The target is the ribosome maturation factor RimM from Prolixibacter, possibly a single domain of it: MMRAIVKEDCTSIGYLQKTHGLDGSFTMHFEEQFDLTLEEAEYLFLEIDGGLVPFFISEDGFRYRGNDSAIIHFDEIASQEQAREFTGCAVFVFTDEIIEPEEEASPSMLMGYEVIDQKHGLLGKVVHVDDYSGNLVITVIFRENEVLIPLSDDVLTEMDEASRQLKLICPEGLIELYLE

The starting design is a 69-residue helical minibinder: MEERFELYKQALRNFIEKIREEFDSDEAKEIADRAEDFVREAEEEEDAEAFLELYRELRKRFKALLRSQ

Folding the sequences together gives this model.
């Protein structure tokens, strides 16, 4: 399935800094949130004369150099001489091919996690998550009551993705407020 | 691979349209028409080098047109 290459459907993720070595490789700067996007990409767009032009990443043609830097090689560019004309080019991808970082926990990710409090033991599973500007509040059903627990750094002591468990130290009296 | 070849062709079509939009001369029209015929007649997957050479030729012609304004 092919689609038009339209700048409005694309996002800038970085730029080519300079040539690297003699085989047409570049050093590339990229915004850190696009590292997974770059790892999965088969091609990137270079902005040339106001247009977006596809260049295909060579087999084993991408490797990290730092958190926001990489060495990259494209099939279409085979020498340092060829590469020089593209230094400084902005790099784009289709916006809908961006892969969001997984290290940021989303509210929906926590749904169904088992919640274990230091004092009360197993509270139940997360049945709802509210996000107040990055301040997550989970809801569990404990002894037939809805208990709302803010997940501050002081409260959340362990998150185990393999067992899907949250271990908490709830503030004194918090859970008891809901048990009446 | 057919998806790769179609991306190259779409990039070339975009550049051809840029030439048509920015220049009003018979020379620019001729350049755009010939490039469009090449893209239309391309039937097989081209290696990456052939795509880049055509693109470079169009850039050369585009820059020459800019100098003539």
């Amino acid at each position: 399935m092919m689609r038009a290459i339209v700048k409005e459907d694309c996002t800038s993720i970085g730029y080519l800094q300079k040539t690297h070595g003699l085989d047409g490789s570049f050093t590339m700067h990229f915004e850190e949130q696009f590292d997974l996007t770059l790892e999965e990409a088969e091609y990137l767009f270079l902005e040339i004369d106001g247009g977006l032009v596809p260049f295909f990443i060579s087999e084993d043609g991408f490797r990290y150099r730092g958190n926001d830097s990489a060495i990259i090689h494209f099939d279409e560019i085979a020498s340092q001489e060829q590469a020089r004309e593209f230094t400084g080019c902005a790099v784009f991808v289709f916006t809908d091919e961006i892969i969001e970082p997984e290290e940021e926990a989303s509210p929906s990710m926590l749904m169904g996690y088992e919640v274990i409090d230091q004092k009360h033991g197993l509270l139940g599973k997360v049945v709802h998550v509210d996000d107040y500007s990055g301040n997550l509040v989970i809801t569990v059903i404990f002894r037939e009551n809805e208990v709302l627990i803010p997940l501050s750094d002081d409260v959340l002591t362990e998150m185990d993705e393999a067992s899907r468990q949250l271990k908490l130290i709830c503030p004194e009296g918090l859970i008891e407020l809901y048990l009446e | 691979m057919e998806e790769r070849f179609e991306l190259y062709k779409q990039a070339l079509r975009n550049f051809i349209e840029k030439i048509r939009e920015e220049f009003d001369s018979d020379e620019a029209k001729e350049i755009a028409d010939r490039a469009e015929d090449f893209v239309r007649e391309a039937e097989e997957e081209e290696d990456a080098e052939a795509f880049l050479e055509l693109y470079r030729e169009l850039r050369k012609r585009f820059k020459a047109l800019l100098r003539s304004q």

The site centers on a hydrophobic strand of the target, V53 through F56. Around it lie the target's N-terminal M2 to I5 and the acidic D49, D75, E76 and E85. The binder meets this surface with helices 1 and 3. All structures and mutation effects here are computed by prediction rather than measured.

## Step 1: E3D, R4L

In helix 1, E3 rests on target M2, while R4 lies against target F56 and forms a salt bridge with D75. The variant's predicted affinity falls far behind that of the starting design, our first running best. No reliable pose emerges. Leucine cannot pair with D75, a plausible cause, though E3D may contribute.

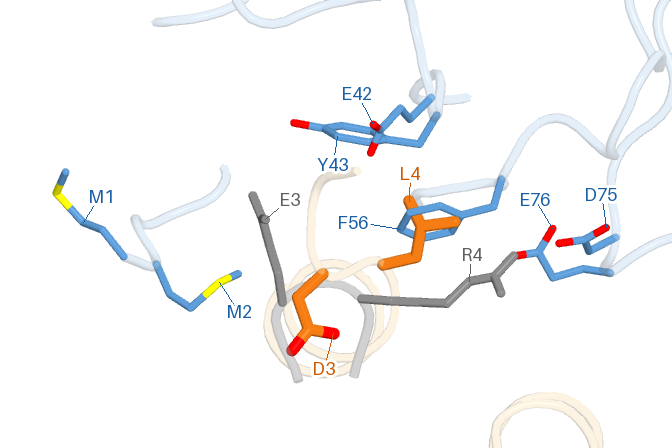
R4L and E3D overlaid on the earlier pose near target M2, F56 and D75, with old side chains gray, new ones orange and target residues blue. Here and below, any dashes link polar atoms that lie close in one sampled model; the text goes by what most predictions agree on, which may be fewer bonds.

## Step 2: E6Q, L52F

E6 touches target M2, and L52, in helix 3, sits against target F55 and E76. The predicted effect on binding is about nil. Both new side chains keep those partners, so the ring seems to add little, and binder A48 loses touch with target E76.

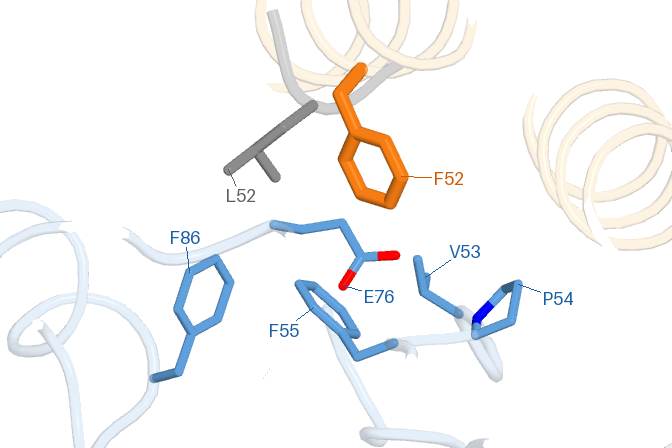
L52F beside target F55, E76 and F86.

## Step 3: E3K, E6Q, Q10E

E3 and E6 flank target M2, and Q10 lies on target A4 and I5. After these mutations, the binder is expected to hold on about as tightly as the running best. K3 forms a salt bridge with target E42, Q6 stays put, and E10 also reaches M2, which binder L7 lets go. This edge appears tolerant of different charges.

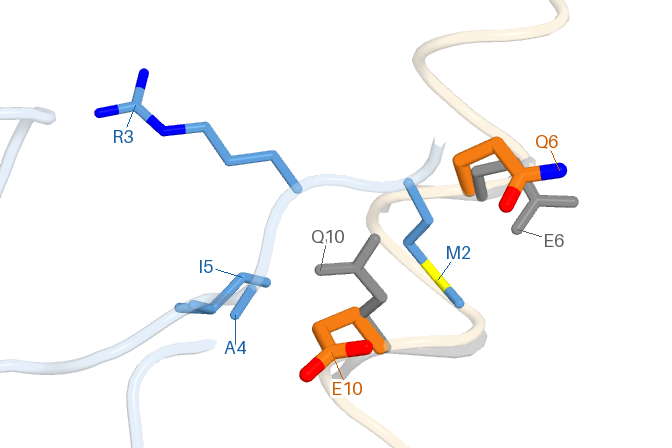
Q10E and E6Q along target M2 to I5.

## Step 4: Y8R, F51Q, R59Q

Y8 covers target P54 and F56 and hydrogen-bonds to E76. F51 contacts target V53, and R59 lies on target I48 and pairs with D49 and E85. Under these mutations, predicted binding is far worse, with no dependable pose. Two rings and two salt bridges go at once, so we cannot assign the blame.

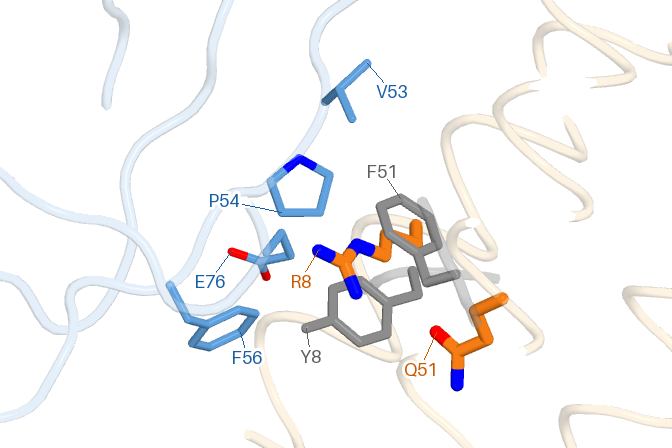
Y8R and F51Q placed on the earlier pose, by target V53, P54, F56 and E76.

## Step 5: Y8H, K18A, F51A

Y8 and F51 sit on the target's hydrophobic strand, while K18 only grazes target D49. Adding these mutations should make binding far weaker, according to the prediction. The pose is again uncertain. Smaller side chains at 8 and 51 probably leave the strand poorly covered.

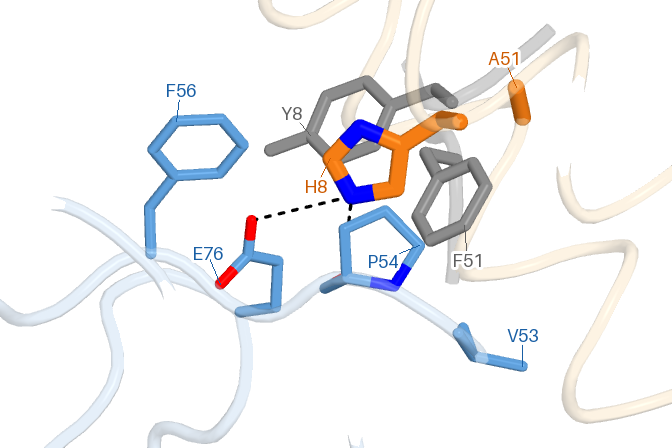
Y8H and F51A near target V53, P54, F56 and E76.

## Step 6: E3L, A48E

E3 touches target M2, and A48 nestles against target D75 and E76. The modelled hold on the target is looser. L3 moves to target Y43, while E48 finds no stable partner. Binder L7, L52 and R56 lose their contacts with target M2, F55 and E85, respectively. A glutamate beside two acids is probably repelled, which could displace helix 3.

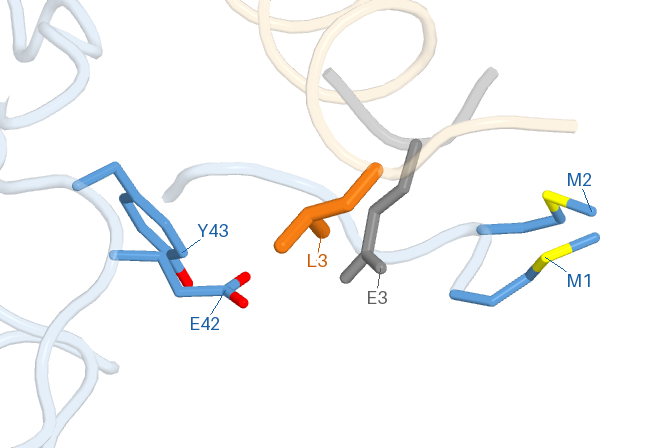
E3L among target M2, E42 and Y43.

## Step 7: R4S, K18H

R4 engages target F56 and D75, and K18 lies near target D49. Predicted affinity comes out far behind the running best. The binder adopts another pose, with S4 hydrogen-bonded to the backbone of target E172 and L174, and H18 at target Y132 and S133. Losing R4 again suggests that it anchors the original pose.

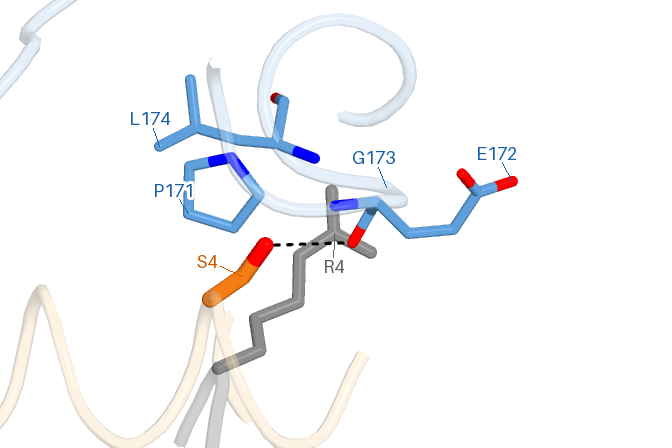
R4S near target P171 to L174, with the old binder superposed on the new pose.

## Step 8: E6Q, F62Y, S68A

E6 contacts target M2, while F62 and S68, in helix 3, have no steady partner. The computed effect on binding is favorable, and this variant becomes the running best. Q6 keeps M2, Y62 reaches target D49, and A68 remains free. Since earlier E6Q variants come out even, the tyrosine contact or alanine's preference for helices seems the likelier source.

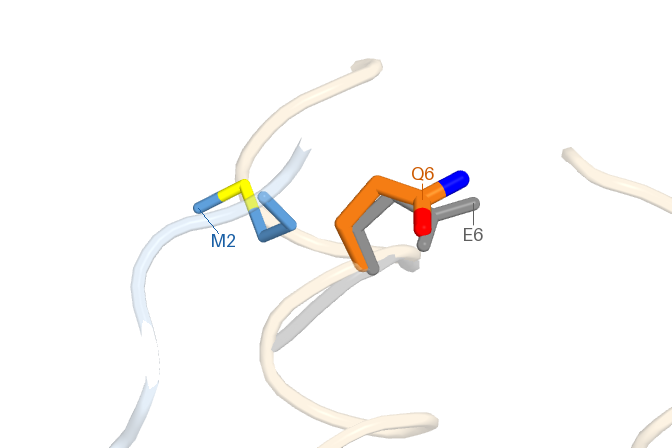
E6Q next to target M2.

## Step 9: R34E, R56Q

R34, in helix 2, makes no steady target contact. R56 now leans on target Q82, hydrogen-bonds to its backbone and pairs with E85. After these mutations, the binder is predicted to hold on more tightly, and both are carried forward.

Q56 hydrogen-bonds to target E85, and E34 stays out of contact. Binder R59 loses its bridge to E85, and binder E3 sits near the like-charged target E42. These contacts do not explain the gain.

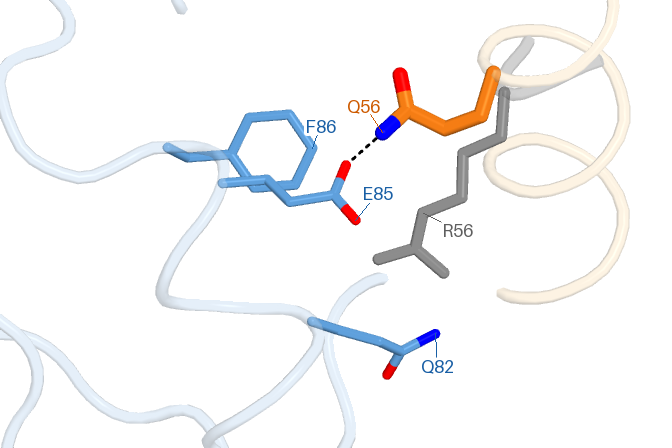
R56Q facing target Q82, E85 and F86.

## Step 10: Y8F, V39I, L52F

Y8 donates a hydrogen bond to target E76, V39 lies off the interface in helix 2, and L52 now contacts target F55, E76 and F86. Under these mutations, modelled binding is worse. F8 keeps the packing but lacks the bonding hydroxyl, and F52 misses F86. Binder A48 and F51 lose their contacts too. New salt bridges, from binder R4 to E76 and R59 to E85, apparently do not compensate.

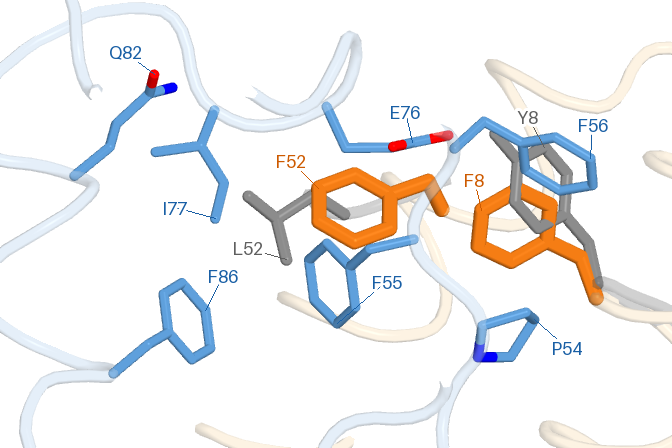
Y8F and L52F against target P54, F55, F56, E76 and F86.

## Step 11: R4W, Q6L, A48N

R4 holds target F56 and D75, Q6 touches target M2, and A48 abuts target D75 and E76. These mutations are expected to make binding far weaker. The pose changes: W4 settles on target P171, G173, L174 and L177, while L6 and N48 lack partners. All three replacements for R4 accompany loss of the original pose, so hydrophobic bulk seems no substitute for its charge.

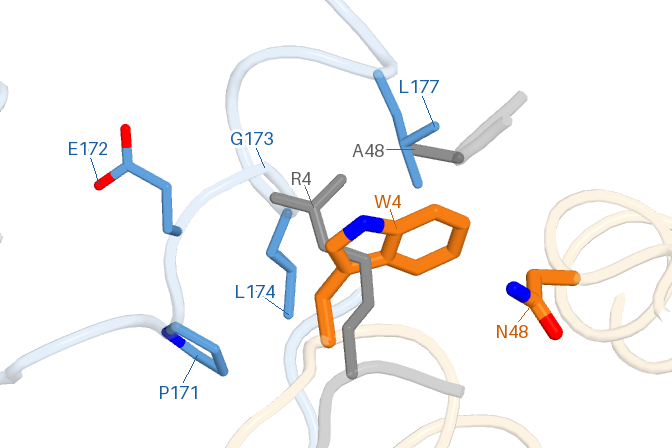
R4W and A48N, with target P171 to L174 and L177 drawn and the old binder superposed on the new pose.

## Step 12: E2T, Q10E

E2 has no steady partner, and Q10 rests on target A4 and I5. The predicted hold is neither appreciably tighter nor looser. T2 remains free and E10 packs as glutamine does, suggesting that length matters more than charge here.

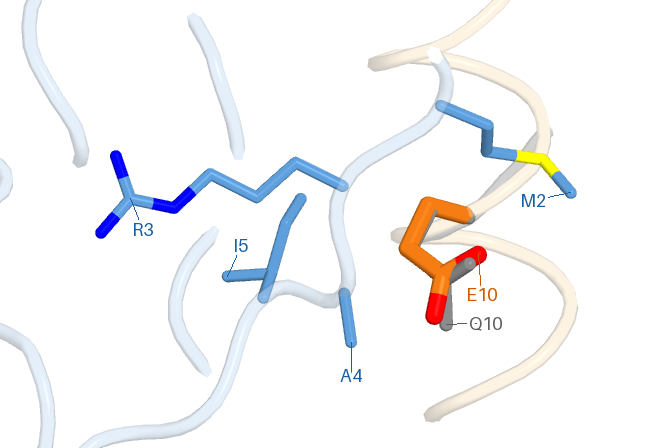
Q10E beside target A4 and I5.

## Step 13: L12F, L52F, L66K

L12 and L66 make no steady target contact, while L52 meets target F55, E76 and F86. Computed affinity trails the running best by a wide margin. F52 keeps all three partners, and the other contacts shift much as in step 10, which does not account for so large a drop. F12 and K66, still off the interface, may disturb the binder's own packing.

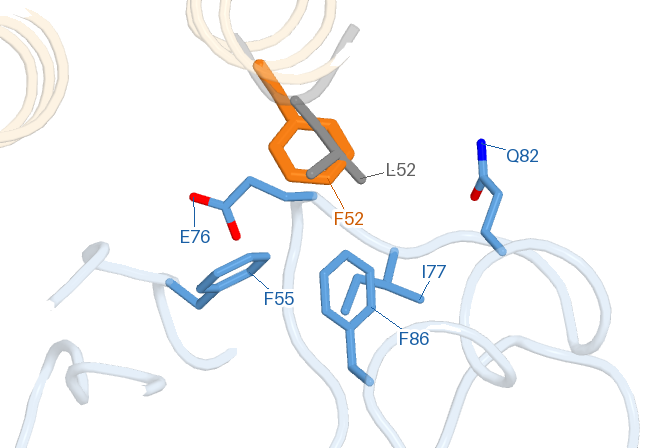
L52F among target F55, E76 and F86.

## Step 14: Y8F, L52F

Y8 contacts target P54, F56 and E76, and L52 contacts target F55, E76 and F86. The predicted effect on binding is unfavorable. The hydrogen bond to E76 and the F86 contact disappear, and binder A11 and A48 lose their packing, although binder R59 and Y62 gain contacts. The decline in step 10 therefore does not require V39I.

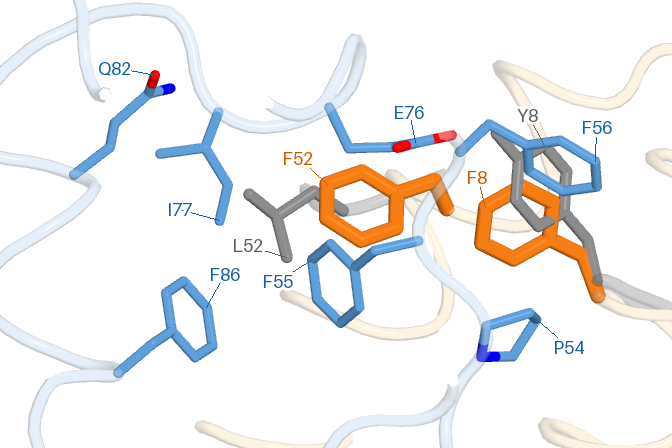
Y8F and L52F near target F55, F56, E76 and F86.

## Step 15: E3Q, E49F, R59K

Binder E3 lies near target E42, and binder E49 brushes target D75, E76 and A78. R59 rests on target I48 and pairs with D49. After these mutations, the binder is predicted to hold on far more loosely. Q3 skims target E42 and Y43, F49 finds no partner, and K59 retains the salt bridge. Binder A48 parts from D75 and F51 from V53, so helix 3 may sit less well, but no single cause stands out.

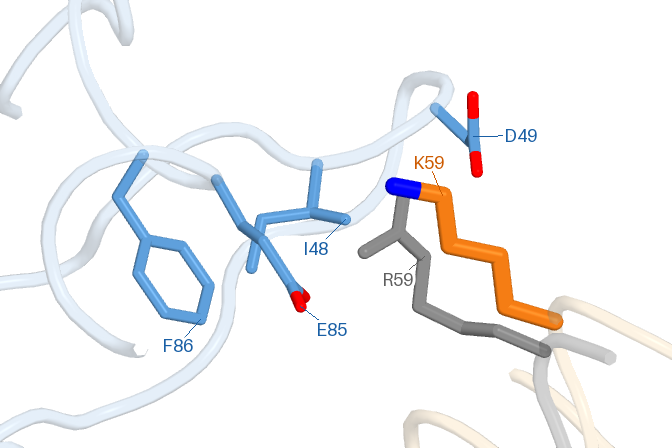
R59K by target I48, D49 and E85.

## Step 16: Y8F, Q10E

Y8 hydrogen-bonds to target E76, and Q10 lies on target A4 and I5. Under these mutations, predicted binding is worse. Both new residues keep their packing, but the hydrogen bond goes, and binder A11 and A48 lose contact with target P54 and D75, respectively. Q10E appears harmless in steps 3 and 12, whereas every Y8F variant declines, which points to the missing hydroxyl.

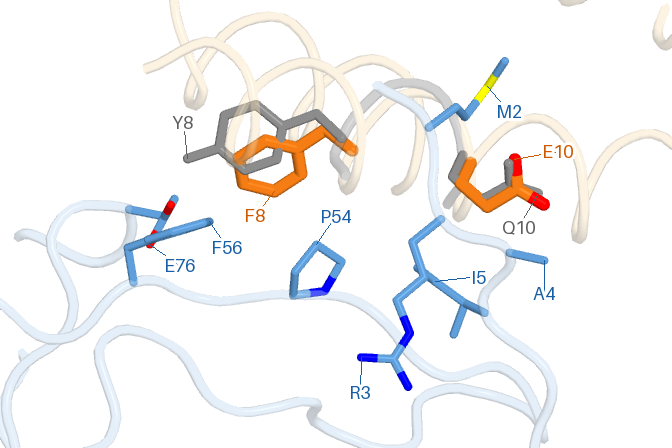
Y8F and Q10E with target A4, I5, P54, F56 and E76.

## What the target wants

The best design comes from step 9 and carries E6Q, R34E, R56Q, F62Y and S68A. It has a confidently modelled interface and is predicted to bind far better than the start: MEERFQLYKQALRNFIEKIREEFDSDEAKEIADEAEDFVREAEEEEDAEAFLELYQELRKRYKALLRAQ

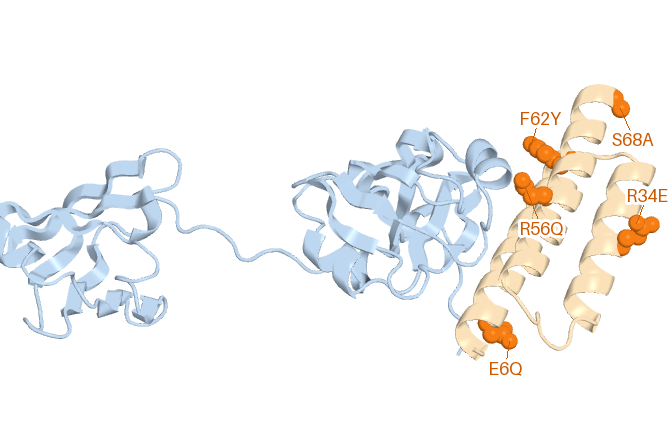
The final complex, with the target pale blue, the binder pale orange and the mutated side chains as orange spheres.

The predictions favor nonpolar cover for the target's V53 to F56 strand, supplied by binder L7, Y8, A11, F51, L52 and Y55. Polar partners surround it: arginine at 4 for target D75, the tyrosine hydroxyl at 8 for E76, and arginine at 59 for D49. Glutamine at 56 suffices for target E85, and binder N14 and K18 hydrogen-bond to the target's backbone.

They also favor a small residue at 48, and phenylalanine at 52 shows no advantage over leucine. Binder positions 6 and 10 accept either glutamine or glutamate. The mutations to avoid are those that remove R4, strip the hydroxyl from Y8, take away the ring at 51 or put an acid at 48. Each was tried only alongside other mutations, so these preferences remain inferences.